We start with a nanobody docked against a fibronectin type III domain-containing protein from Clostridium perfringens. It lies across a patch of strands and neighbouring loops, using all three CDRs and part of its framework. All the structures and binding outcomes that follow come from computation, not from experiment.

Here is the target: AYINAIKVMNDDNVKDENIKIATNTLNQAALGLKENPLTTPPDVGDARVEAIGIESSTLMLRWTLVPDAASYNVYRVDNLTGEEILLTNTTSLYYRVSDLAPGVTYTFKVKAINKNGIEGALPSINVTTKFILDKERPSDVKN

And here is the starting nanobody, numbered sequentially rather than by an antibody scheme: DVQLQASGGGSVQAGGSLRLSCVASQNIGSDDYMGWYRQVPGSQRERVALIIDDYIEYAGSVEGRFTISRDNAKNSIYLQMNNLKPEDSAVYYCRADIWGEYWGQGTQVTVSS

The two are predicted to dock like this:
Amino acid sequence: AYINAIKVMNDDNVKDENIKIATNTLNQAALGLKENPLTTPPDVGDARVEAIGIESSTLMLRWTLVPDAASYNVYRVDNLTGEEILLTNTTSLYYRVSDLAPGVTYTFKVKAINKNGIEGALPSINVTTKFILDKERPSDVKN
Amino acid sequence: DVQLQASGGGSVQAGGSLRLSCVASQNIGSDDYMGWYRQVPGSQRERVALIIDDYIEYAGSVEGRFTISRDNAKNSIYLQMNNLKPEDSAVYYCRADIWGEYWGQGTQVTVSS
């Protein structure tokens, strides 16, 4: 029983090493593309985005620092087409978004831009703006 | 879990000043959103001021009269309210967005004409 446990542990180590080798093979294929510094995106790690200060027509986006970022592109995603609409390029870790419709769910993306201009996307975020009463707003509220 | 304690409300004559304080139960970073909001009974709560890092924004109705500030060593934000008007009477709330939305209890401000 003890010898079998050692053999099973060794088999698990070989299996784990095969997984590590396969992972390395997949990474080397990807690194064949990433070994070119002109195409390698920044490592975004566990960076994330939060919508803060949410109002009916504005909100703030904030995100965590990506060490290799020279700047960040902030996008709104068109809900119908999936098109990424560039809102700004900034070196800050936050951005005020304005001119939003009340009670609408928006999708935002932040992409870190390294010094070679290559983008790496942080996780996207969905946020719904606050409602206001229709009869207290101009008729263009639904635009 | 962040707890916020707002204080400093009271009654004052028009033209007077008050200073509101809000103390957080956890360290607040410069990159954390903090804000002051106010609510008149029967209305929605509205933002009066916000601060995140070096960015500060005021509602137009209070700009030039109110000043938000932060003291990270005391885990506090402040709202200095000058030249108060009866229209500023409301319950004032502090808010923090620190990977989650948190609110303090309100503090009443009453401005007599």

The binder's Tyr33, Ile52 and Tyr55 gather around the target's Met60, with the latter two also resting on its Tyr94. Charges flank this cluster: binder Asp31 and Asp32 pair with target Arg62, binder Glu57 with target Arg96, and binder Arg47 with target Glu55. In CDR3, Asp97 hydrogen-bonds to the backbone of target Gly53, while Trp99 lies across a nearby stretch of the surface. Both chains have an isoleucine at position 52, so keep the two apart. Mutations always refer to the binder.

We begin with Asp53Ser, which leaves predicted binding about the same. The CDR2 aspartate leans on the target's Tyr94, whereas the shorter serine only grazes it, and binder Glu57 stops packing against target Arg96. Those contacts apparently count for little here. The starting sequence remains our working design.

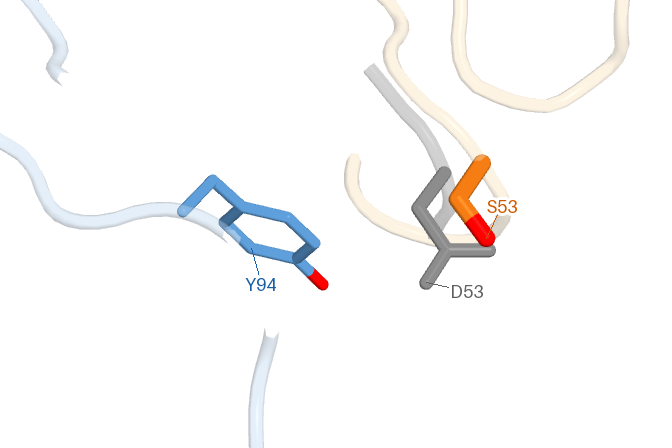
Asp53Ser beside target Tyr94, with the old side chain in gray, the new one in orange and the target in blue. Here and below, any dashes link polar atoms that lie close in one sampled model; the description keeps to bonds found in a majority of the models.

Tyr33Phe is predicted to diminish binding. In CDR1, the tyrosine rests on the target's Ile52, Gly53 and Met60, but phenylalanine keeps only Gly53. Binder Trp99 also loses its backbone hydrogen bond to target Glu50. Since only a hydroxyl has been removed, that group may help seat the ring. We keep the tyrosine.

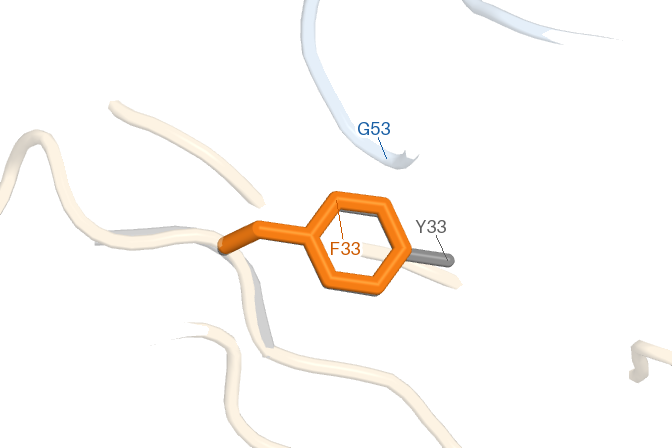
Tyr33Phe and target Gly53, with the old binder laid onto the new pose.

The Asp32Thr mutant is more likely to bind, by the model. It gives up a salt bridge to the target's Arg62, and the threonine finds no lasting partner. The pose shifts, however: binder Tyr37 now packs against target Glu55, Arg47 against target Arg96, and Asp53 hydrogen-bonds to target Tyr94, while the binder's Asp97 and Trp99 shed some contacts. The benefit plausibly comes from this reseating, which would mean a salt bridge can be worth trading away. This becomes the working design.

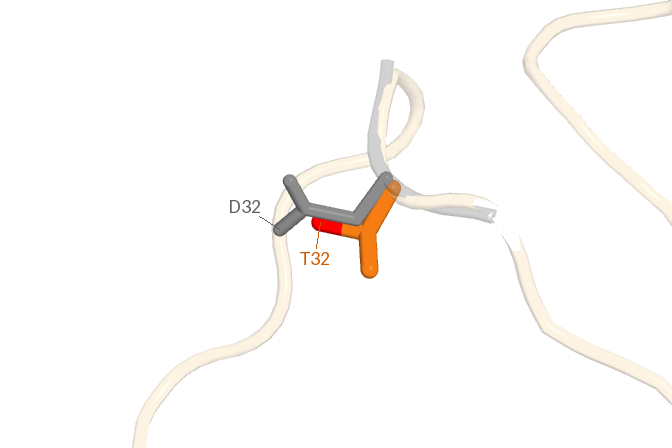
Asp32Thr, with the old binder laid onto the new pose and no target residue near enough to be drawn.

With Tyr33Pro, the model expects binding to diminish sharply. The tyrosine now lies against the target's Ile52 and Gly53, and the mutant cannot be placed reliably at all. Proline removes the aromatic ring and constrains the CDR1 backbone, and either could be responsible. Tyr33 stays.

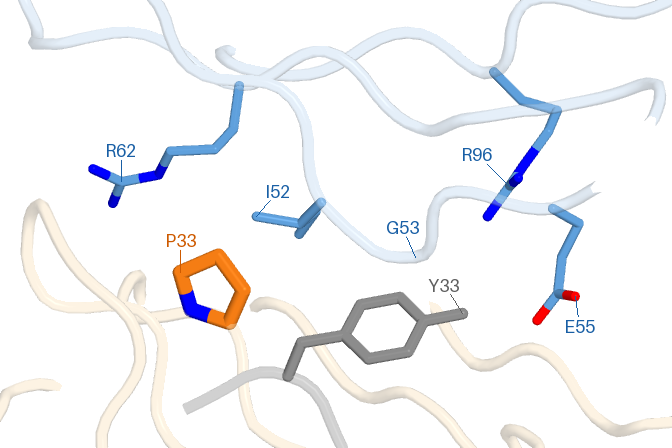
Tyr33Pro among target Ile52, Gly53, Glu55, Arg62 and Arg96.

Ile52Met, in CDR2, is predicted to boost binding. In the working design, the binder's isoleucine touches target Arg62 and Tyr94. Methionine keeps both and also reaches the target's Ile52 and Met60. As the pose adjusts, binder Tyr33 gains a hydrogen bond to target Arg96, and binder Asp53 loses its bond to target Tyr94. A longer, flexible, nonpolar chain seems to fit this patch better than a branched one. We carry Met52 forward alongside Thr32.

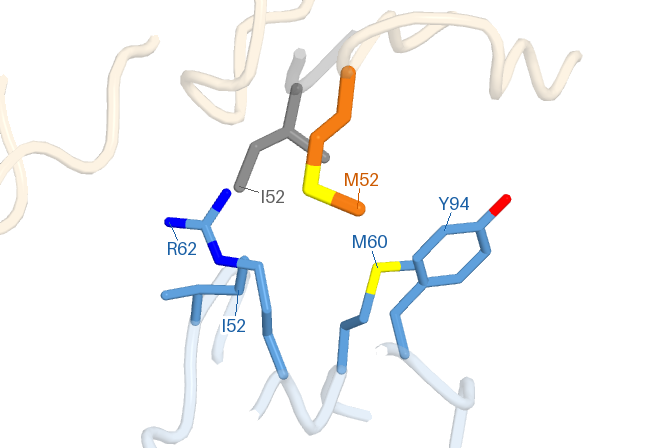
Ile52Met with the target's Ile52, Met60, Arg62 and Tyr94.

By the model, Asp31Gly makes the nanobody less likely to bind. This CDR1 residue hydrogen-bonds to target Arg62 through its backbone, and glycine still does so. What disappears is the bond from binder Tyr33 to target Arg96. Glycine may loosen the loop, or the negative charge near Arg62 may be missed, but the local contacts don't settle it. We retain Asp31.

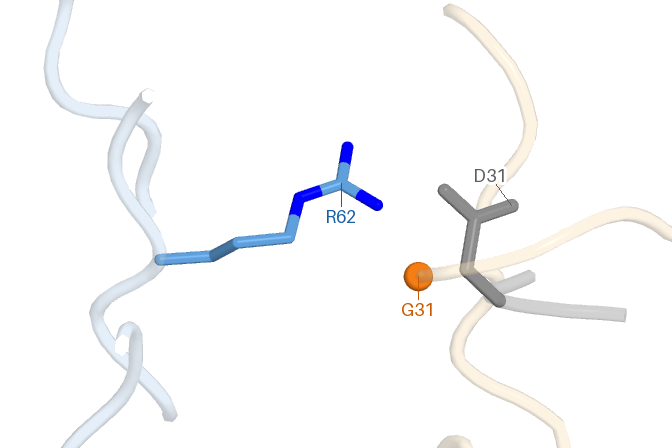
Asp31Gly next to target Arg62.

Arg95His also diminishes predicted binding. At the base of CDR3, the arginine lies against target Gly53 and hydrogen-bonds to the backbone of target Ile54. Histidine, probably too short for that job, makes no stable contact. The binder moves and picks up some framework contacts, but its Asp31, Tyr33 and Tyr37 lose their hydrogen bonds to target Arg62, Arg96 and Glu55, respectively. Its Asp97 also ends up near the like-charged target Glu50. Arg95 remains.

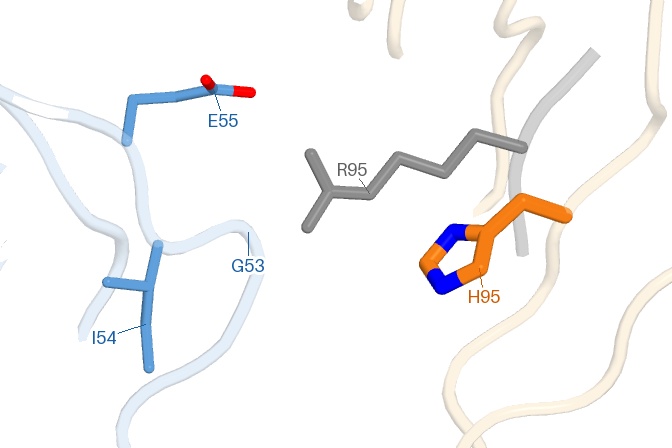
Arg95His beside target Gly53, Ile54 and Glu55.

The Asp97Ser mutant is far less likely to bind, according to the model. Serine preserves the aspartate's hydrogen bond to the backbone of target Gly53 and even adds packing against target Ile52. But the pose shifts, breaking the bond from binder Tyr33 to target Arg96 and a salt bridge from binder Glu101 to target Lys130. One hydrogen bond is apparently not all that Asp97 supplies, and its charge or shape may help hold CDR3 in position. The working design is unchanged.

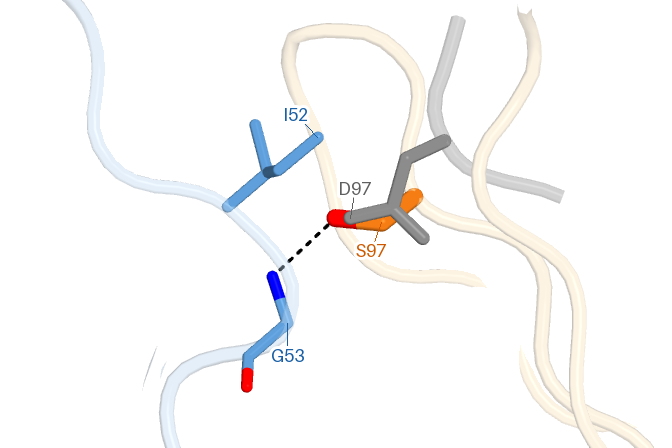
Asp97Ser with target Ile52 and Gly53.

At the same position, Asp97Ile is predicted to diminish binding severely. The model finds no trustworthy pose, so there are no new contacts to read. Isoleucine's side chain cannot hydrogen-bond to the target's Gly53 backbone, and like serine it lacks the carboxylate. We keep the aspartate.

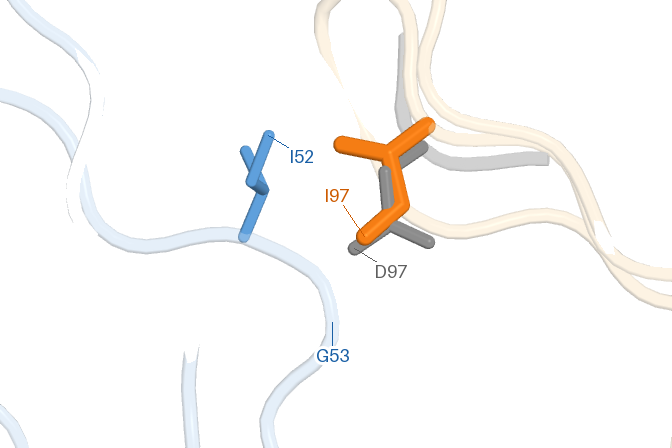
Asp97Ile near target Ile52 and Gly53, with the mutant laid onto the earlier design's pose.

For Glu57Lys, predicted binding drops steeply. The CDR2 glutamate packs against target Arg96 and forms a salt bridge with it, whereas lysine sets one positive charge beside another. Repulsion is the natural reading. In the shifted pose, binder Trp99 gains contacts around target Arg48 and Glu50, but the binder's Tyr33 and Arg95 lose their hydrogen bonds to the target. Glu57 stays.

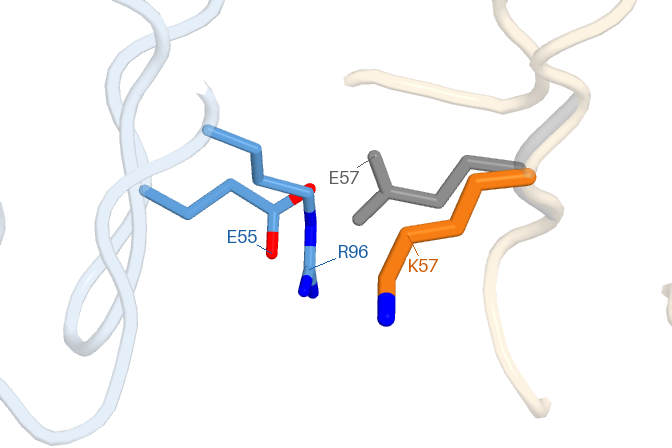
Glu57Lys with target Glu55 and Arg96, the old binder laid onto the new pose.

Met52Asp leaves the nanobody much less likely to bind, by the model. Aspartate forms a salt bridge with target Arg62 and still touches target Met60, but it no longer reaches the target's Ile52 or Tyr94. The pose moves, and binder Tyr33 lets go of target Arg96. The new charge pair seems a poor substitute for broad nonpolar packing, so we hold on to methionine.

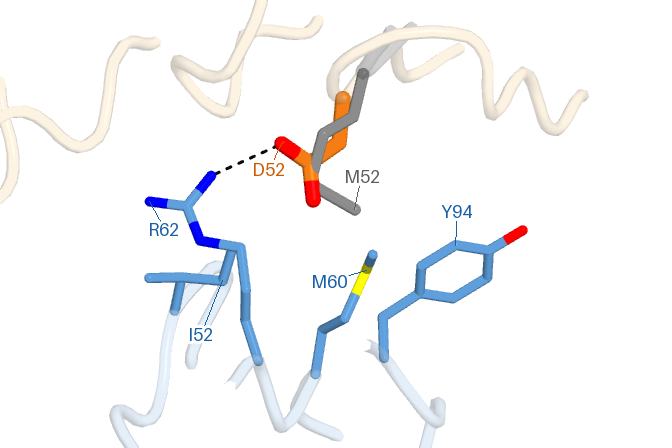
Met52Asp with the target's Ile52, Met60, Arg62 and Tyr94.

The model expects Tyr33Ser to diminish binding greatly. Tyrosine here covers the target's Ile52, Gly53 and Met60 and hydrogen-bonds to its Arg96, while serine touches only Ile52. As the binder shifts, its Tyr37 leaves target Glu55 and its Met52 leaves target Met60, and extra contacts from its Trp99 do not compensate. Together with phenylalanine and proline, this suggests that the position needs both the ring and the hydroxyl. We leave Tyr33 in place.

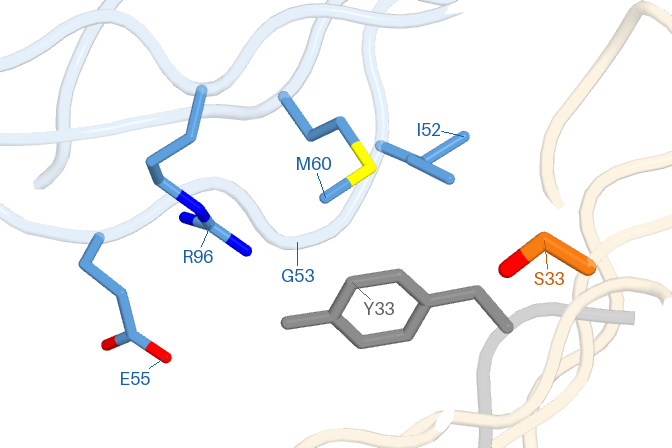
Tyr33Ser among target Ile52, Gly53, Glu55, Met60 and Arg96.

Arg95Gln is predicted to diminish binding by a wide margin. Glutamine can form hydrogen bonds, yet it holds neither target Gly53 nor the Ile54 backbone. The pose changes, and the binder's Asp31, Tyr33 and Tyr37 lose the same bonds as they did with histidine, while its Trp99 settles against target Arg62 and Thr64. Arginine's reach and charged tip appear to anchor the wider arrangement, and we keep it.

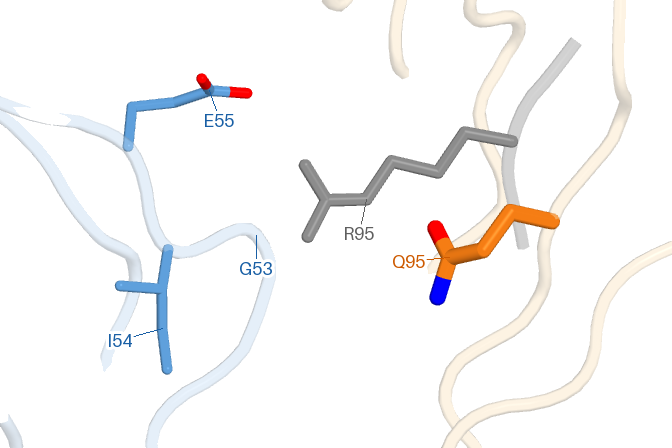
Arg95Gln beside target Gly53, Ile54 and Glu55.

With Asp97Phe, the model rates binding as far less likely. A bulky ring replaces the group that bonds to target Gly53, and no dependable pose emerges. Crowding may contribute, but since little serine also fares badly, the missing carboxylate is the likelier common cause. Asp97 is retained.

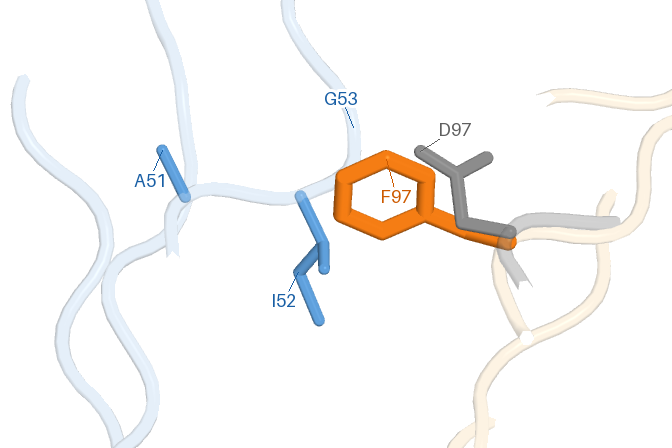
Asp97Phe near target Ala51, Ile52 and Gly53, with the mutant laid onto the earlier design's pose.

Leu50Ile is predicted to boost binding. Both leucine and isoleucine merely brush the target's Arg96, so the contacts don't explain the gain. One possibility is that a beta-branched residue steadies this part of CDR2. Ile50 joins the working design.

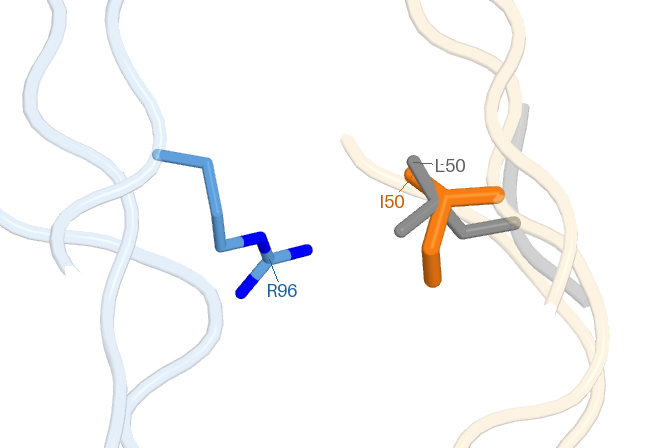
Leu50Ile next to target Arg96.

The Met52Asn mutant is much less likely to bind, by the model. Methionine now spans the target's Met60, Arg62 and Tyr94. Asparagine keeps Met60 and hydrogen-bonds to Arg62, but loses Tyr94. Because it is neutral, this suggests that aspartate's trouble went beyond charge: both are probably too short and polar for the patch. Methionine stays.

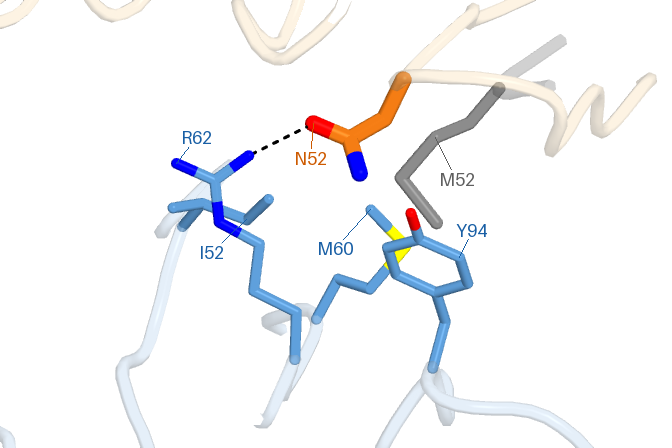
Met52Asn with the target's Ile52, Met60, Arg62 and Tyr94.

That leaves Asp32Thr+Leu50Ile+Ile52Met as the best design overall. The model rates it far more likely to bind than the starting nanobody, though it is only moderately confident of the interface.

Here is its sequence: DVQLQASGGGSVQAGGSLRLSCVASQNIGSDTYMGWYRQVPGSQRERVAIIMDDYIEYAGSVEGRFTISRDNAKNSIYLQMNNLKPEDSAVYYCRADIWGEYWGQGTQVTVSS

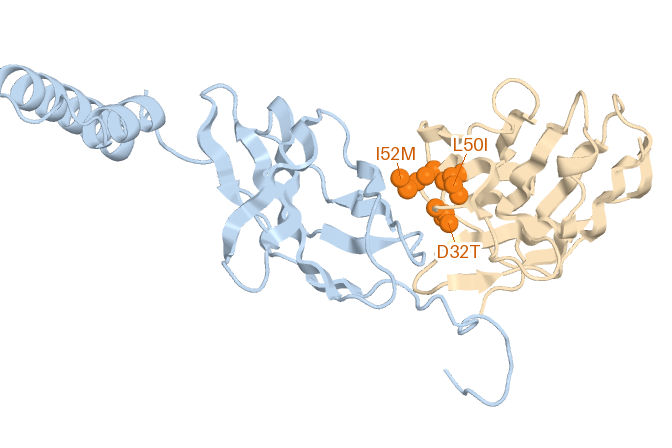
The whole final complex, with the target in pale blue, the binder in pale orange and the side chains that differ from the start as orange spheres.

So what does this target want from a binder? The predictions favor a long, flexible, nonpolar residue at binder position 52 to cover target Met60, Arg62 and Tyr94, and a full tyrosine at 33 to lie over target Ile52, Gly53 and Met60 and reach Arg96. Around that core, they favor arginine at 95 and aspartate at 97 to grip the backbone of the target's Gly53–Ile54 loop, and glutamate at 57 opposite target Arg96. Aspartate at 31, threonine at 32 and isoleucine at 50 are preferred for less direct reasons, while 53 tolerates serine. The binder's Tyr37, Arg47, Tyr55 and Glu101 also contact the target, but were never varied.

The predictions argue against short polar residues at binder position 52, a positive charge at 57, glycine at 31, and replacing Tyr33, Arg95 or Asp97. They also warn against trading broad packing for a single salt bridge or hydrogen bond, because what seems to matter on this surface is how the whole binder is seated.